# Nanobody side chains at a peptidylprolyl isomerase pocket

This site on a eukaryotic peptidylprolyl isomerase posed a mixed chemical problem: an aromatic pocket bordered by charged side chains and exposed loop backbone. A binder covering it had to fit the nonpolar surface while compensating for the water displaced from polar groups.

Target sequence: MLSSLRSSRALQSTLVQCFKSRAASQQAAMGVTVETINGQNGDQATYPKKGQTVSVHYTGTLTDGTKFDSSRDRGKPFQFKIGAGEVIKGWDEGVAQMSLGQRATLTCSPDYAYGKKGHPGVIPPNSTLKFDVELLGMK

Starting nanobody (VHH): EVQLVESGGGLVQPGRSLTLSCAASGSDVDFSGEGWYRQAPGKQRELVAAIVLGNAYYADSVKGRFTISRDNAKNSIYLQMNSLRPEDTALYYCARFHLLYVGADYWGQGTQVTVSS

Folding the sequences together gives this model.
């Protein structure tokens, strides 16, 4: 009983550390994290390829929850050519990790968003941005 | 292609008021926000006021003196400038911008505001 509990706790701690370390390494390497919302994983088969035009709905917030932008409020999906530098870097790399139909939170470090400058009056300097993104299609 | 045309600039004495207008025409292009920027000689262009998601934002230097507003029916925004100071002298630009598109800002040609005795 006691040895099983120690082994189980040690194994769980080790596995959690491996997952956290791997996740942290991916975040640091990409500057954006992608975390599925409410289990909406998409088809896990169809991913955007560089040069495709993707269609999404999104809501952008600061880390304190303040909404600064939303295609859902405008009632029209947002479209961009992925991998082409048309959008902030966190989106070019983050949306490429999403499968068709997935809904996820993209957390973009400042370097992958607006950096030290921000967007005066709207996005403060050195802001981490969060986006609730749903990948609707690609063509 | 959207076109932005500013009007209402001019020469005024300190302490007076002006109203700038910006009319948009052409293709209906997606944008996150719209607003007024200004550039004084030898300085970088700076935000004066913007509307994003119906909320107004102001530079600290103009808070309490300037008011931005939008008339959806006329597809226009306005800048009411009260208590003008010589430091407000600049070329004022209307802009529409997207917070996700890199380099996809649209600018007017600008209207000059000069505040001097």
């Amino acid at each position: 009983m006691l040895s099983s509990l120690r082994s189980s706790r040690a194994l769980q701690s080790t596995l959690v550390q491996c997952f956290k370390s791997r996740a942290a390494s991916q975040q640091a390497a990409m500057g954006v994290t992608v975390e599925t919302i409410n289990g909406q994983n998409g088809d896990q088969a169809t991913y955007p390829k560089k040069g495709q035009t993707v269609s999404v709905h999104y809501t952008g917030t600061l880390t304190d929850g303040t909404k600064f932008d939303s295609s859902r409020d405008r009632g029209k999906p947002f479209q961009f050519k992925i991998g082409a530098g048309e959008v902030i870097k966190g989106w070019d790399e983050g949306v490429a990790q999403m499968s068709l139909g997935q809904r996820a939170t993209l957390t973009c470090s400042p370097d992958y968003a607006y950096g030290k400058k921000g967007h005066p009056g709207v996005i403060p300097p050195n802001s981490t941005l969060k986006f609730d993104v749903e990948l609707l299609g690609m063509k | 292609e959207v076109q932005l045309v500013e009007s209402g600039g001019g020469l005024v004495q300190p302490g007076r008021s002006l109203t700038l207008s910006c009319a948009a025409s052409g293709s209906d292009v997606d944008f996150s926000g719209e607003g007024w920027y200004r550039q004084a000689p030898g300085k970088q262009r700076e935000l004066v006021a913007a509307i994003v998601l119906g909320n107004a934002y102001y530079a600290d230097s103009v808070k309490g003196r300037f008011t931005i507003s939008r008339d959806n029916a006329k597809n226009s925004i306005y800048l009411q400038m009260n208590s003008l100071r010589p430091e407000d002298t600049a070329l004022y630009y209307c802009a529409r911008f997207h917070l996700l598109y890199v380099g996809a800002d649209y600018w007017g040609q600008g209207t000059q505001v000069t505040v001097s005795s």

All structures and effects on binding described here came from computation rather than measurement. Residues are numbered sequentially along each chain, not by an antibody scheme. Each step was made on the best design so far, called the baseline, and compared with it.

In the starting model, the nanobody's CDR3 loop reached into the pocket. CDR1 lay beside the target's Asp69 and Arg74, while CDR2 met the strand around Phe68 and the loop from His119 to Val122.

## CDR2 and the CDR3 rim contacts

Changing valine 52 to isoleucine in CDR2 was predicted to leave binding about the same. Both side chains rested against the target's Val122, and the extra carbon found no new partner. The baseline kept valine.

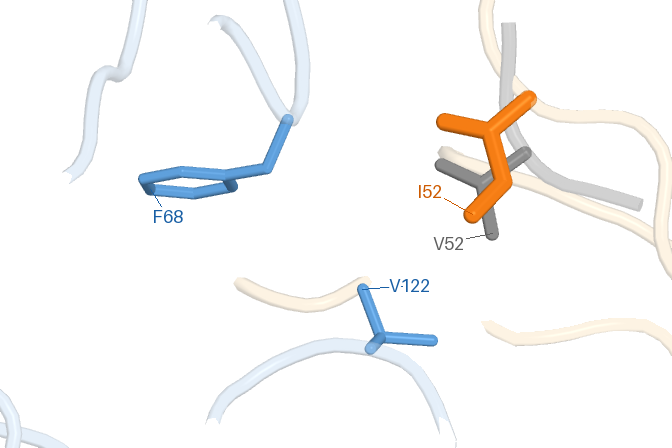
Valine 52 to isoleucine is shown with the old side chain in gray, the new one in orange and target residues Phe68 and Val122 in blue. Each close-up shows one of several predicted models, with close polar atoms joined by dashes; only those that persist from model to model count as bonds in the text.

The replacement of histidine 98 by glycine in CDR3 was expected to reduce affinity. Histidine had leaned on the target's Phe78, and without it the nanobody could not be placed reliably. Losing the ring and loosening the loop backbone may both have contributed. Histidine stayed.

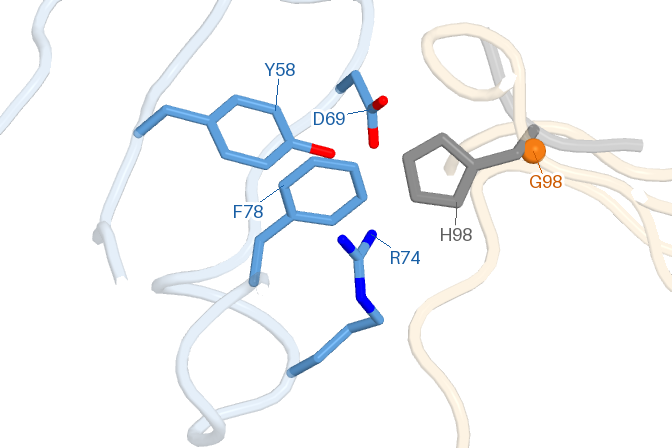
Histidine 98 to glycine is shown with target residues Tyr58, Asp69, Arg74 and Phe78.

Valine 102 to lysine, also in CDR3, made little difference to predicted binding. Lysine preserved the main-chain hydrogen bond to the target's Glu86 and the packing against Glu86 and Val87, although the binder's Tyr101 lost touch with Val87. A backbone interaction can survive a change of side chain, which may explain the tolerance. No salt bridge to Glu86 appeared, and valine was retained.

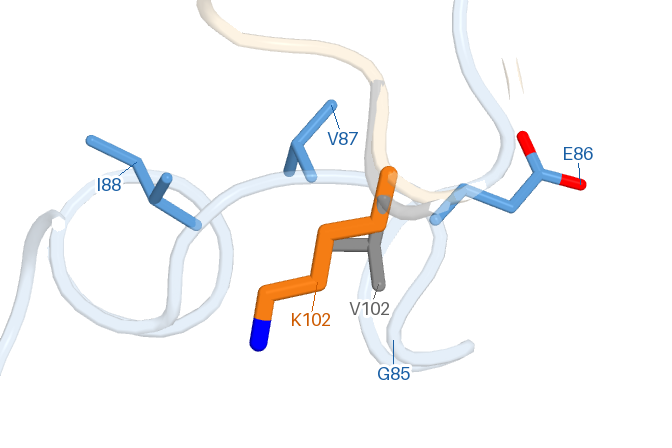
Valine 102 to lysine is shown beside target residues Gly85, Glu86, Val87 and Ile88.

Changing CDR3's phenylalanine 97 to glutamine was predicted to weaken binding. The phenyl ring had lain against the target's His119, whereas the variant gave no dependable bound arrangement. A flexible polar amide was probably a poor substitute for that flat nonpolar surface, and the baseline was unchanged.

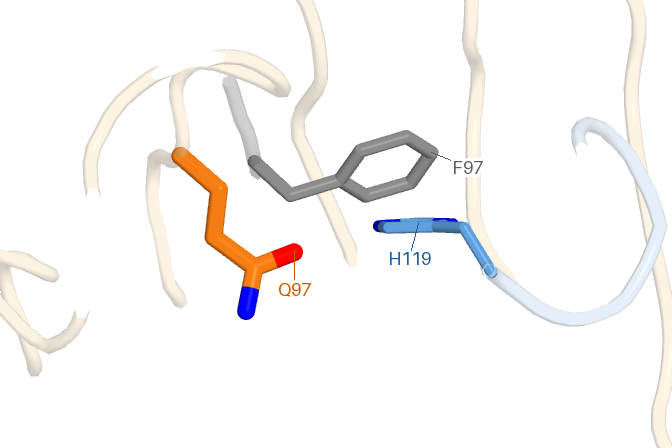
Phenylalanine 97 to glutamine is shown with the target's His119.

Tyrosine 101 to arginine in CDR3 was predicted to improve binding and entered the baseline. Like tyrosine, arginine lay along the target's Phe78 and hydrogen-bonded to the backbone of Gln79, but it gave up the contact with Val87. These contacts did not explain the gain, though a positive charge may have suited the neighborhood of the target's Glu86.

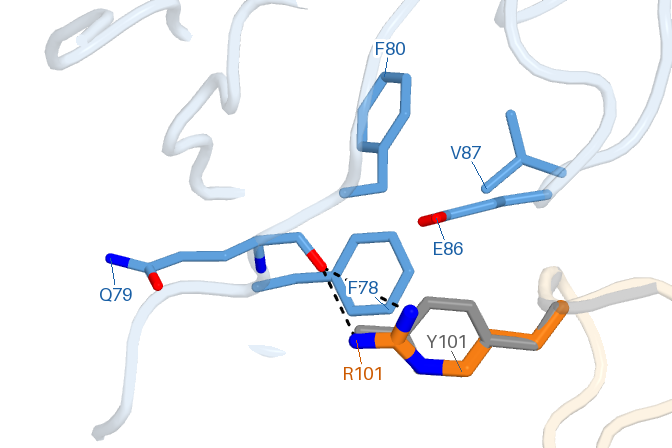
Tyrosine 101 to arginine is shown with target residues Phe78, Gln79, Phe80, Glu86 and Val87.

The next step, phenylalanine 97 to histidine, was expected to hurt. The imidazole still met the target's His119. Elsewhere, the binder's Ser32 gained packing against Asp69 and its framework Leu47 lost contact with Pro120. Taken with the glutamine result, this suggested a preference for the larger, less polar phenyl ring, which was kept.

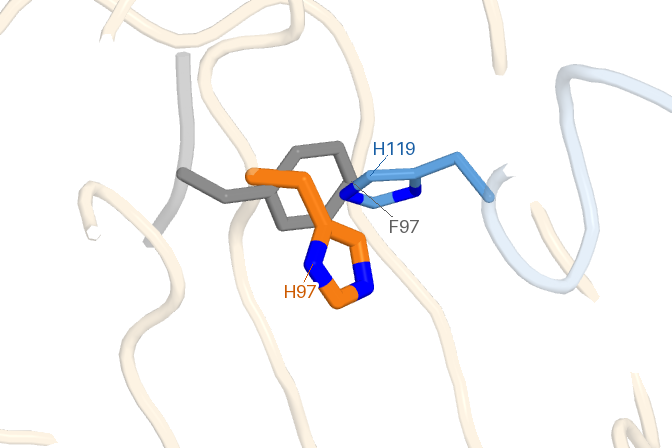
Phenylalanine 97 to histidine is shown next to the target's His119.

## The charged edge and the aromatic pocket

Leucine 53 to arginine and tyrosine 57 to phenylalanine, made together in CDR2, left predicted affinity roughly level. Leucine had covered the target's Lys67, Phe68 and Asp69. Arginine formed a salt bridge with Asp69 but also approached the like charge of the target's Arg74. Phe57 lost tyrosine's faint contacts with the target's Lys67 and Gly121.

In CDR1, Asp30 lost its salt bridge to Arg74 and Ser32 its hydrogen bond to Asp69, so the new ion pair may simply have been traded for existing interactions. Neither replacement was carried forward.

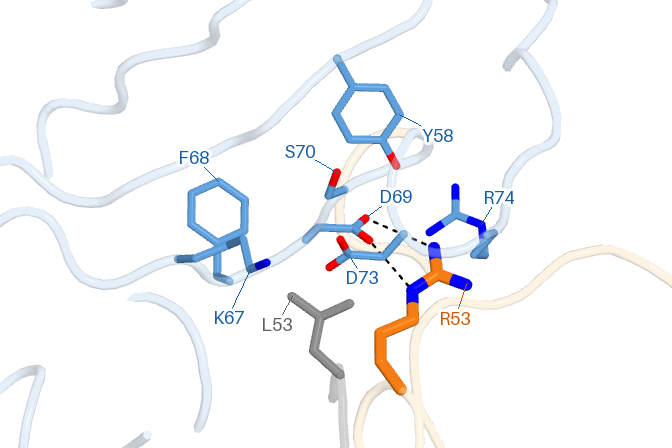
Leucine 53 to arginine is shown among target residues including Lys67, Phe68, Asp69 and Arg74.

At the tip of CDR3, leucine 100 to tyrosine was predicted to impair binding. Leucine had nestled among the target's Tyr58, Phe78, Ile88, Trp91 and Phe131. Tyrosine kept the main-chain hydrogen bond to Ile88, reached Phe68 and hydrogen-bonded to Asp69, but no longer packed against Phe78 or Ile88. The CDR1 links to Arg74 and Asp69 disappeared, as did the contact of the binder's Leu53 with Lys67. The longer, rigid side chain seemed to fit only by disturbing its surroundings, and leucine remained.

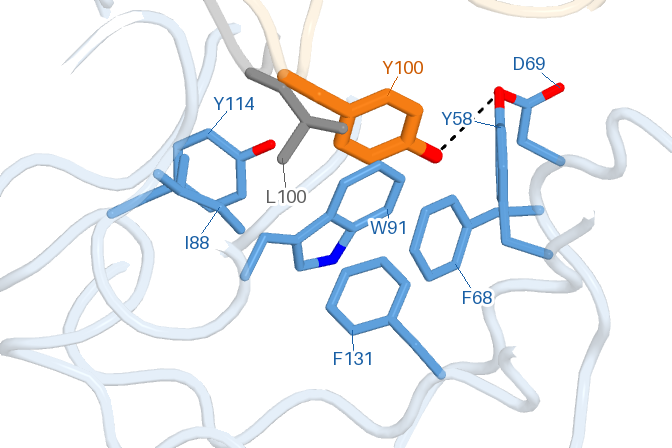
Leucine 100 to tyrosine is shown with the old binder laid onto the new pose, amid target residues including Tyr58, Asp69, Ile88 and Trp91.

Combining phenylalanine 97 to glutamate with valine 102 to tyrosine was expected to reduce affinity sharply, and the pair was dropped. The original residues had engaged the target's His119 and its Glu86 and Val87, respectively, but the variant's placement was too uncertain to assign contacts. Glutamate's polarity fitted the pattern of earlier losses at position 97, although the bulky tyrosine could also have contributed.

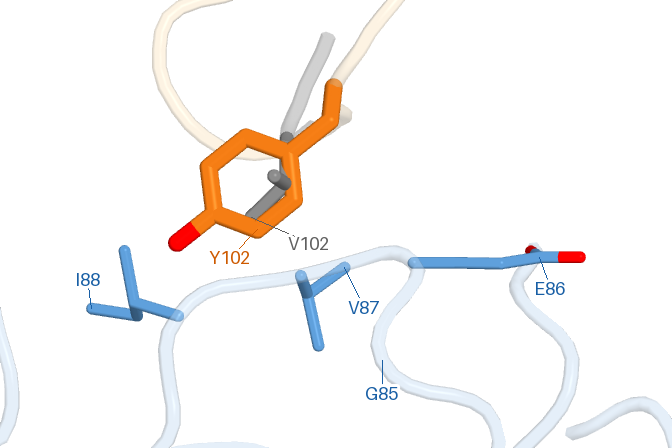
Valine 102 to tyrosine is shown with target residues Gly85, Glu86, Val87 and Ile88.

Tyrosine 57 to phenylalanine together with leucine 100 to glutamate was predicted to weaken binding. Phe57 settled against the target's Gly121 and Val122, where tyrosine had made only marginal contact, while the binder's Leu53 lost Phe68. Glu100 retained the main-chain bond to Ile88 and added hydrogen bonds to the target's Tyr58 and, through its backbone, Tyr114. However, it lost packing with Phe78 and Ile88 and sat close to the negative Asp69. Burying a carboxylate there was a plausible cost, though this step did not isolate it. Both replacements were discarded.

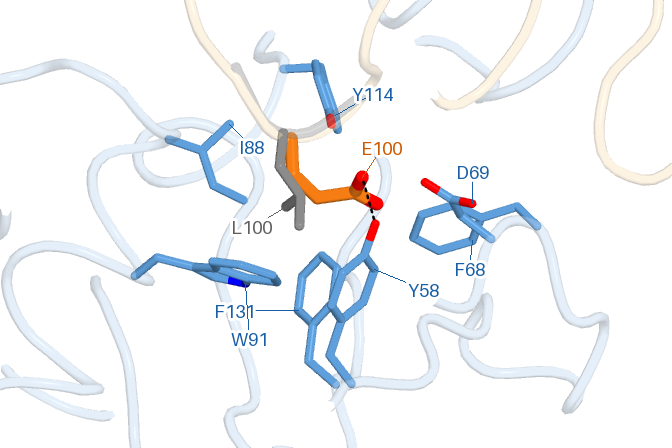
Leucine 100 to glutamate is shown with target residues including Tyr58, Asp69, Trp91 and Tyr114.

For leucine 100 to proline with arginine 101 to phenylalanine, the prediction was a large loss of affinity. No trustworthy complex emerged, leaving the fate of leucine's pocket contacts and arginine's bond to the target's Gln79 unknown. Proline restricts the backbone and lacks an amide hydrogen, while phenylalanine's side chain cannot donate a hydrogen bond. Either could have unsettled CDR3, and neither was kept.

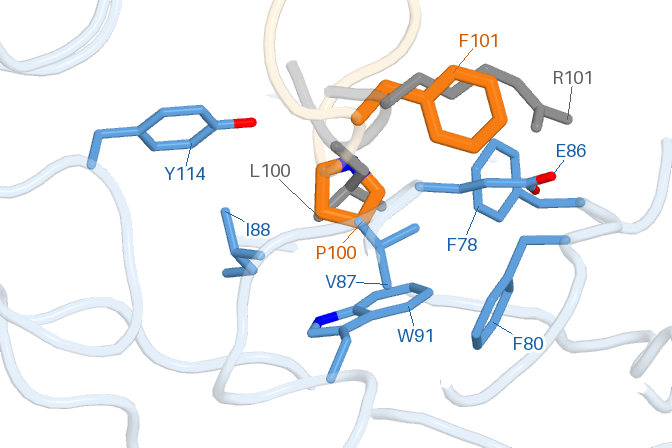
Leucine 100 to proline and arginine 101 to phenylalanine are shown with target residues including Phe78, Glu86, Ile88 and Trp91.

## The periphery of the site

Serine 32 to histidine in CDR1, paired with tyrosine 57 to tryptophan, was expected to hurt. Histidine maintained serine's hydrogen bond to the target's Asp69 and added packing there, while tryptophan lay against Pro120 and Gly121 in a loop that tyrosine had only grazed. The binder's Asp30 lost its salt bridge to Arg74, which may have outweighed the added contact. The baseline stood.

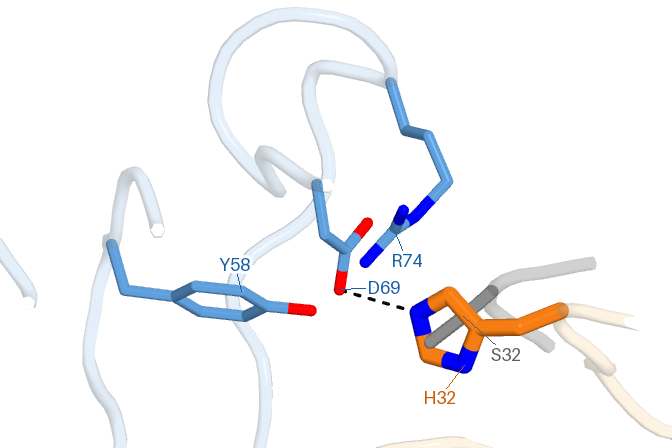
Serine 32 to histidine is shown with target residues Tyr58, Asp69 and Arg74.

Changing serine 32 to arginine and arginine 101 to tryptophan was predicted to impair binding severely. The old side chains had hydrogen-bonded to the target's Asp69 and the Gln79 backbone, respectively, and the variant could not be positioned with confidence. Crowding at either site was possible, as was repulsion between the binder's Arg32 and the target's Arg74. The pair was set aside.

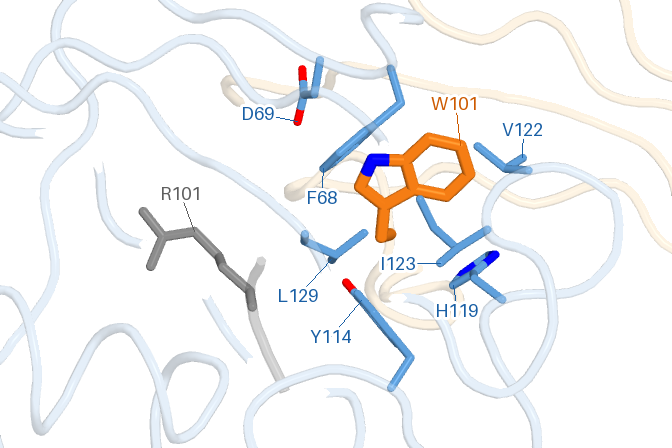
Arginine 101 to tryptophan is shown with the variant laid onto the earlier design's pose, alongside target residues including Phe68, Tyr114, His119 and Val122.

Tyrosine 57 to arginine was expected to enhance affinity and was carried forward. In place of tyrosine's glancing contacts with the target's Lys67 and Gly121, arginine made a hydrogen bond to the Gly121 backbone. The binder's Asp105 also gained a hydrogen bond to His119 in the same target loop. A long, flexible donor appeared better suited to this loop's exposed carbonyls than an aromatic ring.

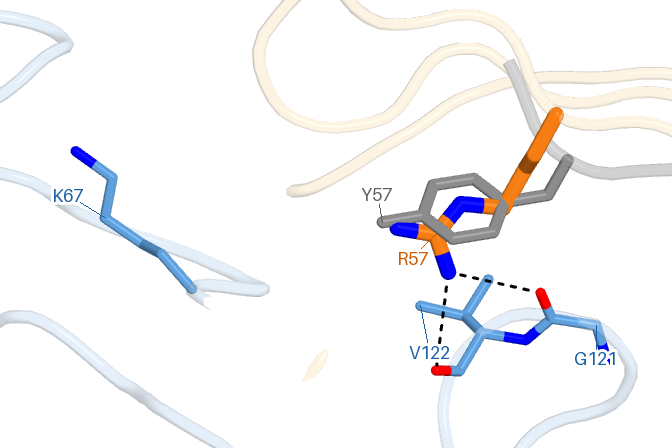
Tyrosine 57 to arginine is shown with target residues Lys67, Gly121 and Val122.

Phenylalanine 31 to arginine in CDR1, with glycine 54 to serine in CDR2, was predicted to strengthen binding, and both joined the baseline. Position 31 only brushed the target's Arg74 before and after, and position 54 had no consistent partner. Elsewhere, the binder's Asp30 gained contact with Phe78, while Arg101 lost a salt bridge to Glu86 present in the preceding baseline. The contacts offered no clear explanation, and neither replacement could be credited alone.

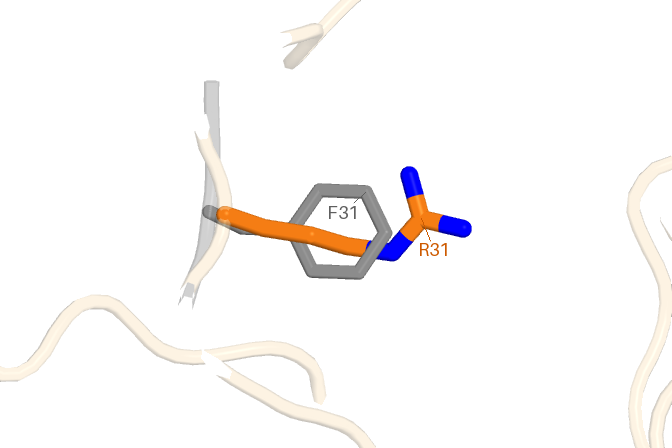
Phenylalanine 31 to arginine is shown with no target residue close enough to be drawn.

Arginine 31 to lysine plus leucine 53 to histidine was expected to reduce affinity. Lys31 used its backbone to hydrogen-bond to the target's Arg74, which arginine had scarcely reached. Leu53 had by then spanned the target's Lys67 through Ser70; histidine kept only Lys67 of these and hydrogen-bonded to Asp73. The new polar links may not have repaid the lost packing along the strand. Neither replacement was adopted.

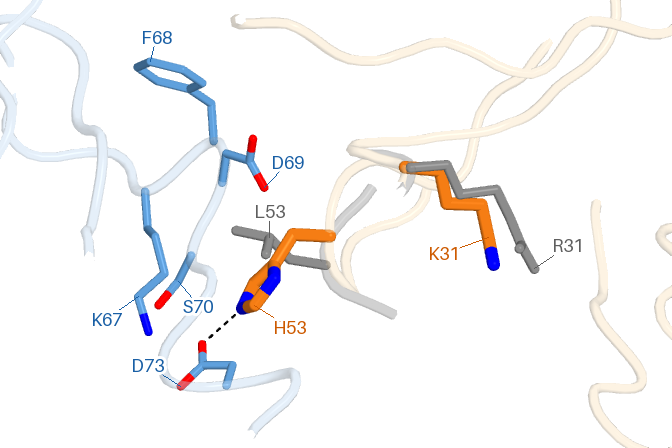
Leucine 53 to histidine and arginine 31 to lysine are shown with target residues Lys67, Phe68, Asp69, Ser70 and Asp73.

Returning arginine 57 to tyrosine was predicted to weaken binding. In this baseline, arginine hydrogen-bonded to the backbone of the target's Val122, whereas tyrosine merely skimmed Lys67. The reversal supported the value of a donor that could reach the loop backbone, even though its exact partner varied. Arginine was retained.

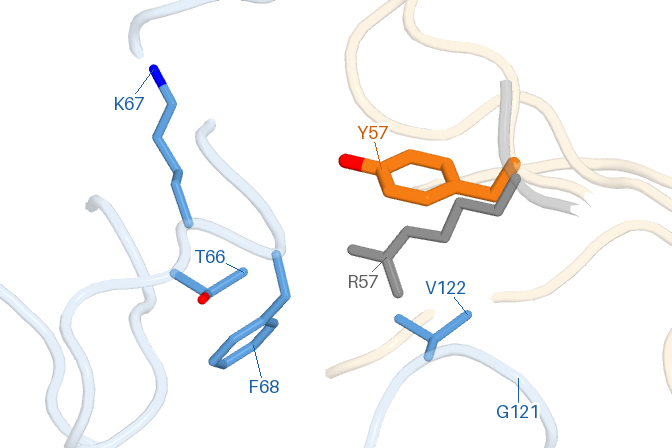
Arginine 57 to tyrosine is shown with target residues Thr66, Lys67, Phe68, Gly121 and Val122.

## The whole interface

Best design overall: EVQLVESGGGLVQPGRSLTLSCAASGSDVDRSGEGWYRQAPGKQRELVAAIVLSNARYADSVKGRFTISRDNAKNSIYLQMNSLRPEDTALYYCARFHLLRVGADYWGQGTQVTVSS

This design carried phenylalanine 31 to arginine, glycine 54 to serine, tyrosine 57 to arginine and tyrosine 101 to arginine. It was predicted to bind far better than the start, with moderate confidence in the modelled interface.

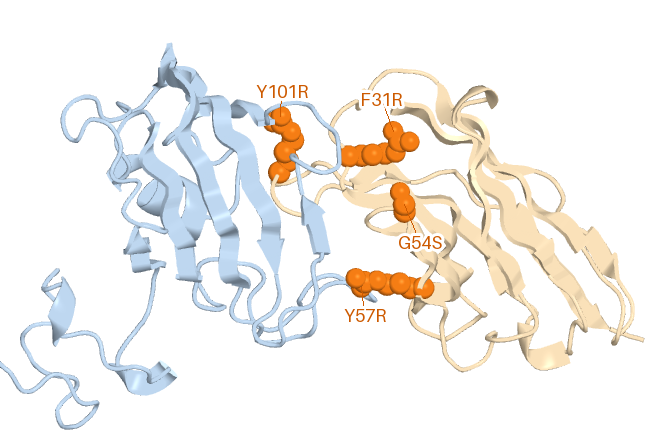
The final complex is shown with the target in pale blue, the binder in pale orange and the side chains that differ from the start as orange spheres.

The predictions favored a nonpolar center on the binder: Leu100 in the aromatic pocket, Phe97 against the target's His119 and the His98 ring against Phe78. The backbone of binder residues 99, 100 and 102 secured CDR3 through hydrogen bonds to the target's Tyr114, Ile88 and Glu86. Around this center, arginine was favored over tyrosine at binder positions 57 and 101, where it donated hydrogen bonds to target backbone. Arg31 and Ser54 were supported only as a pair, and the case for a small Ser32 and a nonpolar Leu53 also rested on combined replacements.

Binder position 52 tolerated isoleucine and position 102 tolerated lysine, without predicted gain. The predictions argued against polar replacements at 97, glycine at 98 and tyrosine at 100. With less certainty, because they were tested in pairs, they also disfavored glutamate or proline at 100, bulky residues at 32, and phenylalanine or tryptophan at 101.